# Tuning a minibinder against a Cro/CI family regulator

The target was a transcriptional regulator of the Cro/CI family. The site combined a helical stretch, neighboring strands and their connecting loops, presenting both hydrophobic and charged side chains to a 65-residue minibinder.

Target sequence: MTYDEKEHENLKRNSDPFEEHAKGSSFSERLGSVLGSKSGRAFSKEIGISYSTLHNYLSGVSSPTLDNLITLADKTGVSIEWLATGRGDEVREVKALYNAGLDIEEFALIPGYRIQVSAGHGALNPEQLEPSRFLAFRRKWLKFRGFNESELAIVWAKGDSMEPTIHSNDTLVVHLGRNNPADGHIYIFRDGDNLFVKRFQNMLGTWRLISDNNFYRDLDVPKQEQHQFEVVGQVVHIAKDIGD

Starting binder: SSNRMRLWRITVTDKDGKKYTGEPVAIPSKSGEILFKQKNFVSVFRPSKGELTSEQIDQIVIDRL

Co-folded model of the target and the binder:
């Protein structure tokens, strides 16, 4: 995403009063968010500012000197402008350290979540879960497949019920916008707290949830029970790590 | 939330299967997603050696440690 796209996004919602309240934090509150759950003594040792000085900053008793503000920003990777004022980007853009030739604008980052499908629980809603991994996909590939990057999420397979199609620990790319199931395709289903992966077939109004491994029975879900299941999305890509 | 600073590692695999691993970076957990979506992530990637073009890249993985 470029500076131009970021500026256009920022201009769209500047008048929202809830966004204004969310952005109106004090310096002490911003510094506290950077500290997180880390102890103030551990943090002071890491950054080289005395604990008593750091405590005064966190409680709002004093404002930092310019030197200490620079030290705080440098050691934590946040921008001086955001730390001082709450405006601008929170994370400082650091100078490229090596000419890696990587162009993130050629790649879209798809979030991955520590949710295991078949025996796991939780939501695929990115706003409620913190991603544990991102995989980059070329934007040309997303365009070719007709995918919007915001509709994709990544989870890991667990178990063997979909062998040989899906093996345990396979990476599953899930299209969250495809929740009206179609015959022959593979979907993530939710039943209460349980997420599982099955192939779908409509049997004259009854859903058949098919395990590709024939040691497992298919599950037939009659129409009156279908409301108990959520179709989370379609598995549209499988990535396999061979050799381990 | 309770754990605001997270360590992240970027691993790039080229088309020959060779891996290039960057130094872990500490980024506030809420800001990490914003950084990876909005900024050139080259600013947080420091490969141990070598130089890559985007055409040489097979896979990019960014892991929370």
């Amino acid at each position: 995403m470029t500076y131009d796209e970021k500026e256009h996004e920022n201009l769209k919602r500047n008048s929202d009063p809830f966004e204004e309240h969310a952005k109106g934090s004090s310096f002490s509150e911003r510094l506290g968010s950077v500290l997180g759950s880390k102890s103030g003594r551990a943090f002071s040792k890491e950054i080289g500012i005395s604990y008593s000085t750091l405590h005064n900053y966190l409680s709002g008793v004093s404002s930092p000197t310019l030197d200490n503000l620079i030290t705080l920003a440098d050691k934590t990777g946040v921008s001086i402008e955001w730390l001082a004022t709450g405006r601008g980007d929170e994370v400082r853009e650091v100078k490229a350290l090596y000419n890696a030739g990587l162009d993130i604008e050629e790649f879209a980052l798809i979030p991955g979540y520590r949710i295991q499908v078949s025996a796991g629980h939780g939501a695929l809603n990115p706003e409620q879960l913190e991603p544990s991994r991102f995989l980059a996909f070329r934007r040309k590939w997303l365009k070719f497949r007709g995918f919007n990057e915001s509709e994709l999420a990544i989870v890991w397979a667990k178990g063997d019920s979909m062998e040989p199609t899906i093996h345990s620990n396979d990476t599953l790319v899930v299209h969250l916008g495809r929740n009206n199931p179609a015959d022959g395709h593979i979907y993530i289903f939710r039943d209460g707290d349980n997420l599982f992966v099955k192939r779908f077939q409509n049997m004259l109004g009854t859903w058949r949830l098919i395990s590709d491994n024939n040691f497992y029975r298919d599950l037939d879900v009659p129409k009156q029970e279908q409301h108990q299941f959520e179709v989370v999305g379609q598995v549209v890509h499988i990535a396999k790590d061979i050799g381990d | 939330s309770s754990n605001r600073m997270r360590l992240w590692r970027i691993t790039v695999t080229d088309k020959d299967g060779k891996k290039y691993t960057g130094e872990p970076v500490a980024i506030p957990s809420k800001s990490g997603e914003i950084l990876f979506k909005q900024k050139n992530f080259v600013s947080v990637f420091r490969p141990s050696k070598g130089e890559l073009t985007s055409e040489q890249i097979d896979q990019i993985v960014i892991d929370r440690l």

All structures and binding outcomes here were computed by a model, not measured. Each mutant was made from the best binder so far, the baseline, and compared with it.

## 1. Asparagine 3 to glutamine

Asn3, in the binder's first strand, had no steady contact with the target. With glutamine in place, the binder roughly matched the baseline in predicted binding. Gln3 found no lasting partner either, so the extra methylene probably mattered little. The baseline was kept.

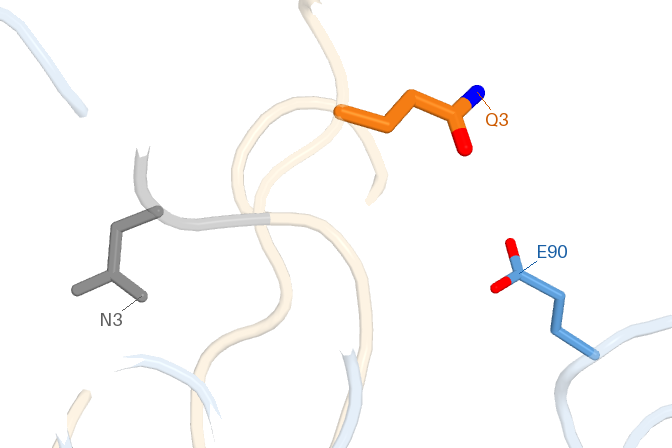
Asparagine 3 to glutamine near the target's Glu90, with the old binder overlaid on the new pose, the old side chain gray, the new one orange and target residues blue. Here and below, any dashes link polar atoms that lie close in one sampled model; only those that persist from model to model count as bonds in the text.

## 2. Arginine 64 to tyrosine

Arg64, in the fourth strand, formed a salt bridge with the target's Glu130, hydrogen-bonded to the backbone of Pro131, and met Ser132 through both packing and a backbone hydrogen bond. Tyrosine made the binder inferior to the baseline in modelled binding. The Ser132 contacts survived, but the other two vanished and the binder moved. A neutral ring likely could not replace arginine's charge and flexible reach.

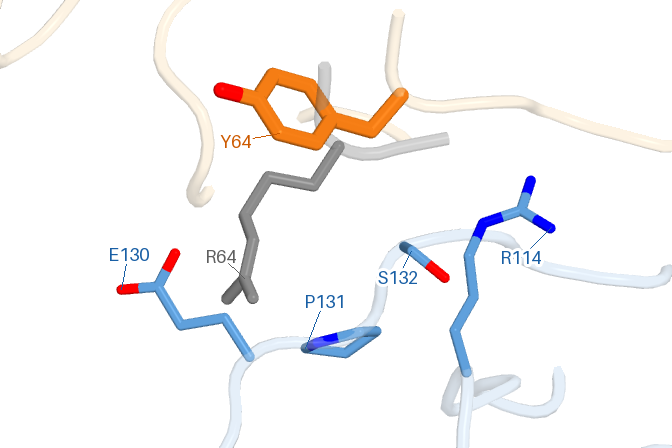
Arginine 64 to tyrosine, with the target's Glu130, Pro131 and Ser132.

## 3. Serine 2 to asparagine and arginine 64 to histidine

Ser2 was a loop residue without a steady partner, while Arg64 held the target's Glu130, Pro131 and Ser132. The pair of mutations was predicted to be strongly unfavorable for binding. The model could not place this mutant reliably. Short, mostly neutral histidine may have been a poor substitute for arginine, but the effects of the two mutations could not be separated.

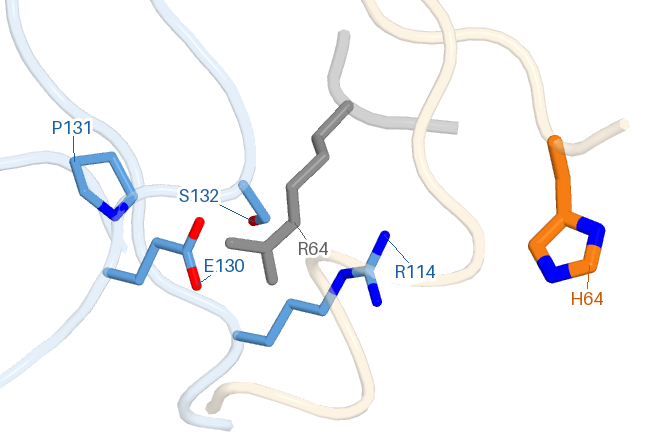
Arginine 64 to histidine, overlaid on the earlier design's pose, with the target's Glu130, Pro131 and Ser132.

## 4. Arginine 6 to tyrosine and proline 47 to alanine

Arg6, in the first strand, formed a salt bridge with the target's Glu130. Pro47, in the helix, had no steady target contact. With both mutations in place, the binder was predicted to far outperform the baseline, and it became the new one.

Neither new residue held a steady contact. Instead the binder resettled: its Gln38 reached the target's Tyr98 and the backbone of Leu102, and its Val42 met Glu93. Removing a proline may have helped the helix sit better, though neither mutation was tested alone.

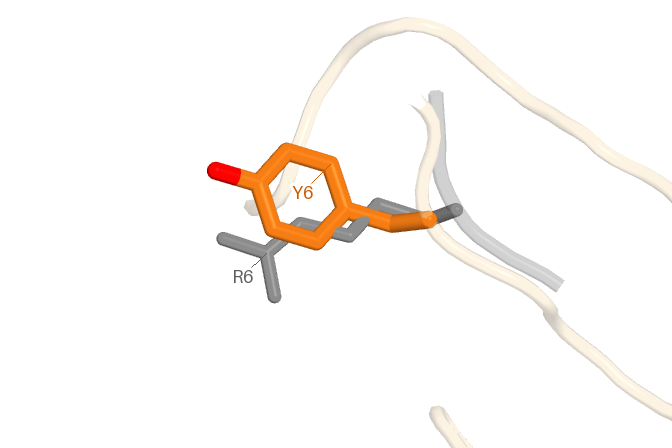
Arginine 6 to tyrosine, with the old binder overlaid on the new pose and no target residue close enough to draw.

## 5. Phenylalanine 45 to methionine

Phe45, in the binder's helix, rested against the target's Ala96, Leu97, Ala100 and Leu102. Methionine made the binder superior to the baseline in predicted binding, and was carried forward.

Met45 touched the same residues, so its flexible chain perhaps fitted this hydrophobic patch better than a rigid ring. The binder also shifted, gaining hydrogen bonds from Tyr6 to the target's Glu130 and from Ser31 and Gly32 to the backbone of the target's Glu19, while losing Gln38's new contacts.

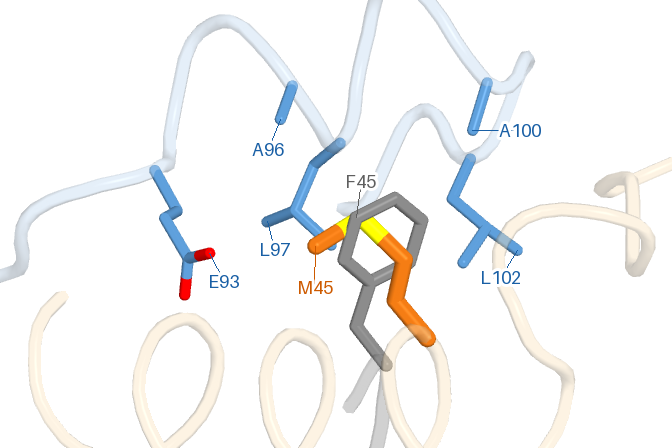
Phenylalanine 45 to methionine, with the target's Ala96, Leu97, Ala100 and Leu102.

## 6. Valine 25 to leucine

Val25 sat in the third strand, with no steady target contact. Leucine was predicted to be very unfavorable for binding. Leu25 reached the target's Gly77, but the binder repositioned and lost the hydrogen bonds of Tyr6 and Ser31. Valine suits strands better than leucine does, so the fold may have been disturbed.

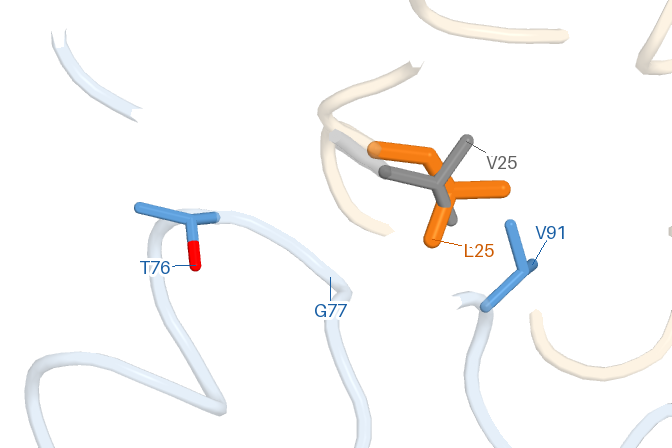
Valine 25 to leucine, with the old binder overlaid on the new pose beside the target's Thr76, Gly77 and Val91.

## 7. Phenylalanine 41 to valine

Phe41 extended from the helix to the target's Leu97, Ile104 and Phe107. With valine in place, the binder underperformed the baseline in the prediction. Val41 kept Ile104 and picked up Leu102, but lost Leu97 and Phe107 as the binder shifted. It was probably too small to span the patch.

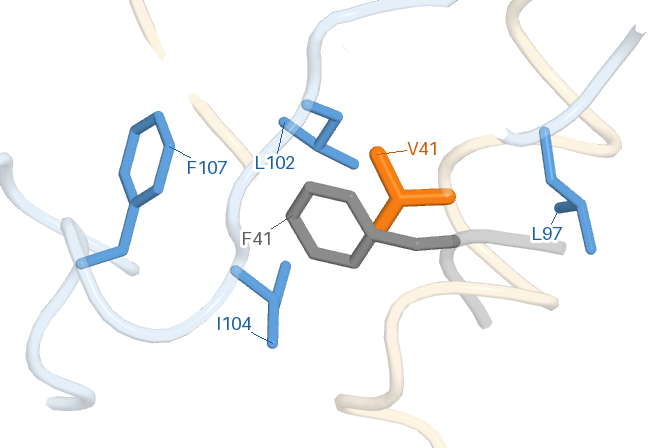
Phenylalanine 41 to valine, with the target's Leu97, Leu102, Ile104 and Phe107.

## 8. Phenylalanine 36 to tyrosine

Phe36, in the loop before the helix, lay against the target's Phe18, Leu109 and Phe134. Tyrosine left the binder far inferior to the baseline in modelled binding. Tyr36 retained only Leu109, and the binder moved, losing its backbone bonds to the target's Glu19. This greasy spot likely had little room for an added hydroxyl.

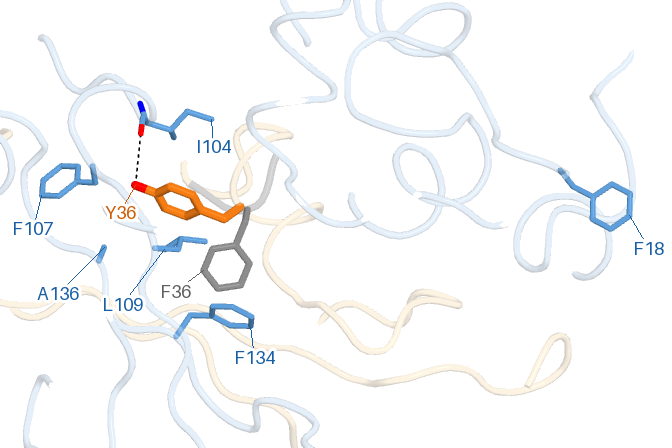
Phenylalanine 36 to tyrosine, with the target's Phe18, Leu109 and Phe134.

## 9. Arginine 46 to glutamine

Arg46, in the helix, formed a salt bridge with the target's Glu93. Glutamine was about neutral for predicted binding, and the baseline stood. Gln46 lost the bridge and only grazed the target's Ala96. Salt bridges exposed to water often contribute little, which may have applied here.

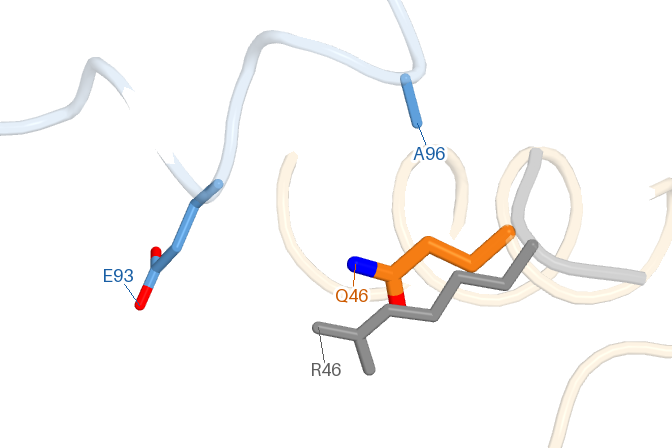
Arginine 46 to glutamine, with the target's Glu93 and Ala96.

## 10. Leucine 35 to arginine

Leu35, a loop residue, leaned on the target's Glu90. With arginine in place, the binder was predicted to outperform the baseline and replaced it.

Arg35 had no steady partner, but the binder rearranged. Its Ile34 settled on the target's Pro131 and Phe134, and its Ser29 bonded to Glu130, while the hydrogen bonds of Tyr6, Ser31 and Gly32 disappeared. The benefit was probably indirect, perhaps because a water-loving side chain let the loop turn Ile34 toward the target.

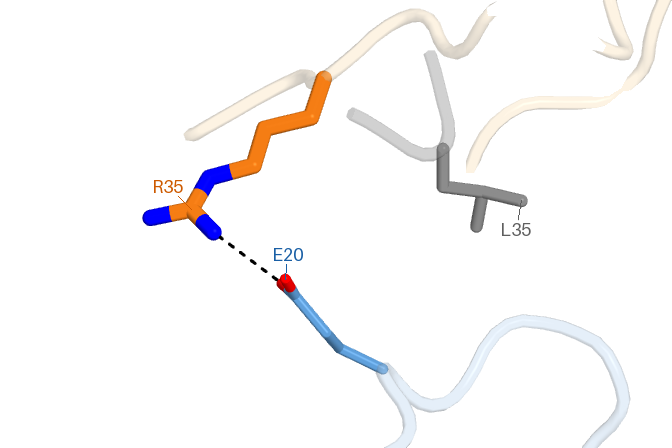
Leucine 35 to arginine, with the old binder overlaid on the new pose near the target's Glu20.

## 11. Isoleucine 57 to leucine

Ile57, in the loop before the fourth strand, pressed against the target's Phe107 and hydrogen-bonded through its backbone to Arg138. Leucine made the binder much inferior to the baseline in computed binding. Leu57 merely brushed the target's Leu102, Phe107 and Arg138. Since these side chains are isomers, shape was the likely cause: isoleucine's branch next to the backbone may have supported both the packing and the bond.

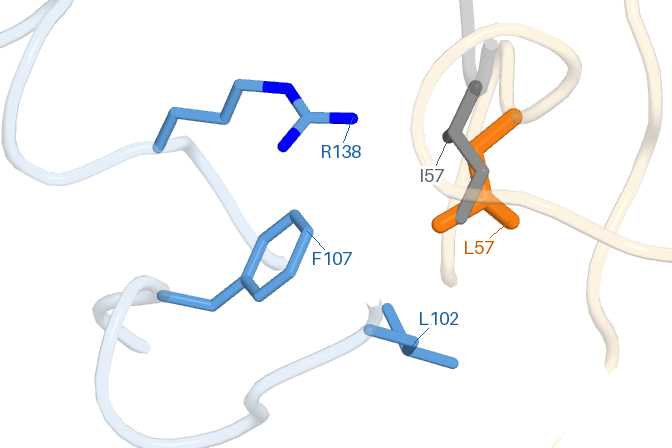
Isoleucine 57 to leucine, with the target's Leu102, Phe107 and Arg138.

## 12. Valine 61 to phenylalanine

Val61, in the fourth strand, sat against the target's Arg133 and Leu135. Phenylalanine was predicted to be unfavorable for binding. The ring kept both contacts and reached the target's Ala239 and Asp241, but the binder shifted, separating Ser29 from the target's Glu130 and Ile34 from Pro131. The added bulk seemingly cost more elsewhere than it gained locally.

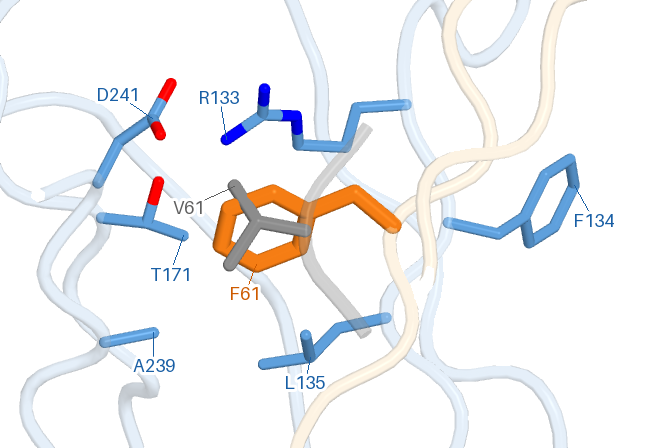
Valine 61 to phenylalanine, with the target's Arg133, Leu135, Ala239 and Asp241.

## 13. Phenylalanine 36 to tryptophan

In this baseline, the binder's Phe36 touched the target's Leu109 and Phe134. With tryptophan in place, the binder was predicted to underperform the baseline. Trp36 kept both partners, but the binder moved and its Trp8, Ser29 and Ile34 lost contacts along the target's Glu130 to Ser132. Together with tyrosine, this suggested a space that fitted phenylalanine closely.

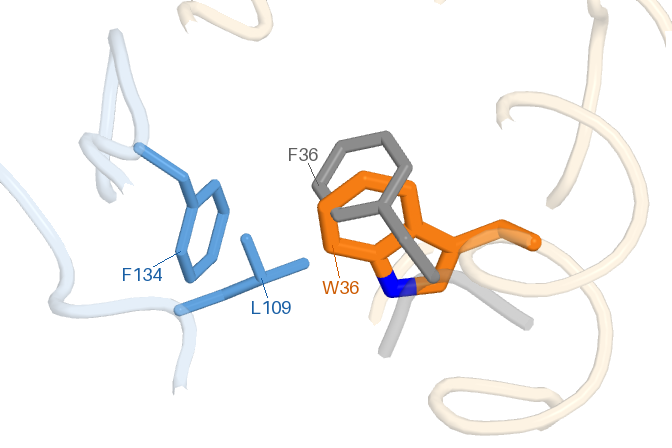
Phenylalanine 36 to tryptophan, with the old binder overlaid on the new pose beside the target's Leu109 and Phe134.

## 14. Isoleucine 62 to methionine

Ile62, in the fourth strand, nestled against the target's Leu109 and Phe134 and shared a backbone hydrogen bond with the latter. Methionine made the binder far inferior to the baseline in predicted binding. The backbone bond and the Leu109 contact held, but both Met62 and the binder's Phe36 lost their packing against Phe134. Rigid, branched isoleucine had probably organized this hydrophobic cluster.

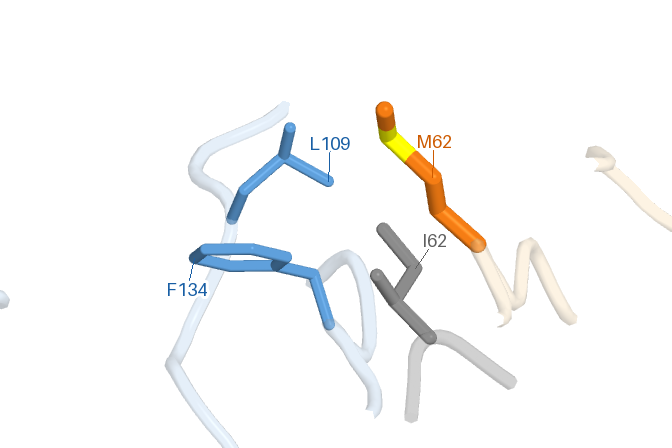
Isoleucine 62 to methionine, with the target's Leu109 and Phe134.

## 15. Lysine 37 to glutamate

Lys37, a loop residue, only skimmed the target's Glu20 and Ile104. Glutamate was essentially neutral for modelled binding, so lysine stayed. Glu37 still lightly touched Ile104, and the sign of the charge apparently mattered little.

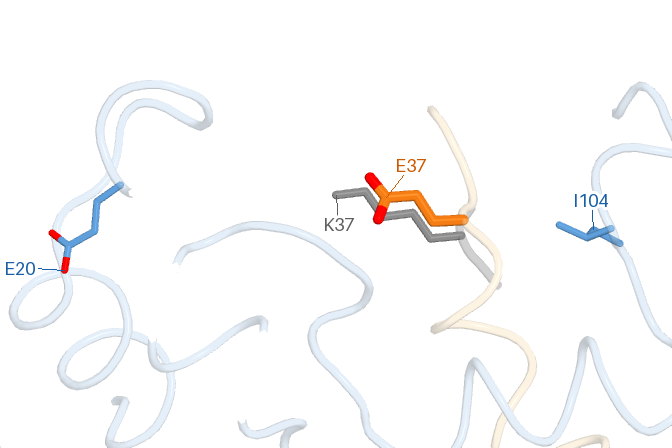
Lysine 37 to glutamate, with the target's Glu20 and Ile104.

## 16. Lysine 37 to leucine

The same lysine, loosely beside the target's Glu20 and Ile104, was changed to leucine. With leucine in place, the binder underperformed the baseline in the prediction. Leu37 settled against the target's Ile104 and Leu109, but the binder's Ile34 and Ser29 lost their contacts. A hydrophobic side chain may have drawn the loop out of position, as neither charged one did.

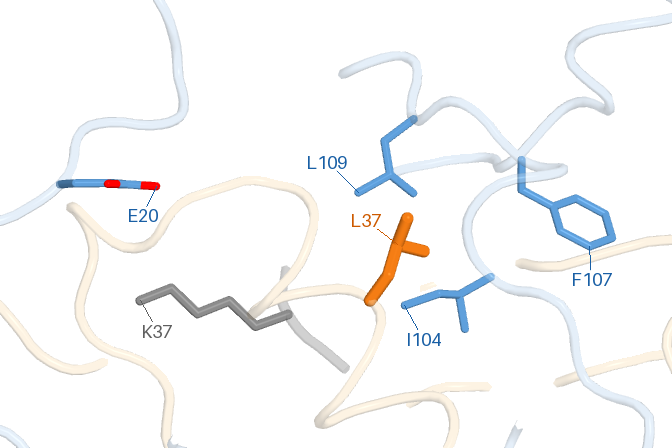
Lysine 37 to leucine, with the target's Glu20, Ile104, Phe107 and Leu109.

## The resulting binder

The best design was mutant 10, which carried Tyr6, Arg35, Met45 and Ala47. It was predicted to bind far better than the starting binder, with a confidently modelled interface.

Final binder: SSNRMYLWRITVTDKDGKKYTGEPVAIPSKSGEIRFKQKNFVSVMRASKGELTSEQIDQIVIDRL

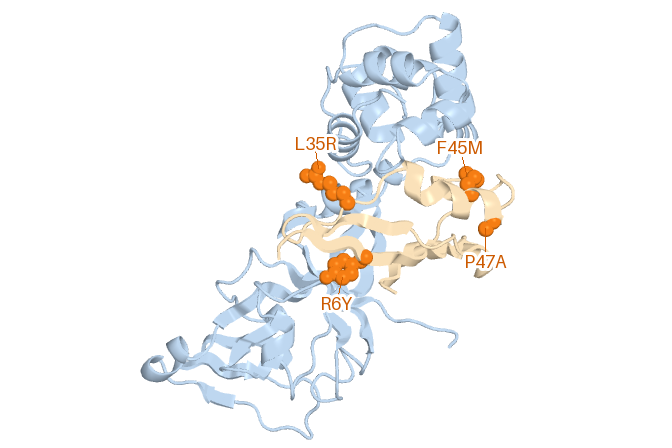
The final complex, with the target pale blue, the binder pale orange and side chains that differ from the start as orange spheres.

## What this target wants

The predictions favored a binder strand running along the target's own, with Ile60, Ile62 and Arg64 making backbone hydrogen bonds to the target's Ala136, Phe134 and Ser132. Binder positions 57 and 62 preferred isoleucine, 61 a compact valine and 64 arginine.

Nearby, the binder's Phe36 and Ile62 covered the target's Leu109 and Phe134. On the binder's helix, the predictions favored a large ring at 41, against the target's Ile104, and flexible methionine at 45, against Leu97 and Leu102. Tyr6 and Ala47 were supported only as a pair.

Binder loop positions 35 and 37 did better with charged side chains than with leucine, while the salt bridge from 46 appeared dispensable. The predictions argued against enlarging 25, 36 or 61, shrinking 41, or reshaping the isoleucines at 57 and 62. Extra local contacts were a poor guide when they came with the loss of others across the interface.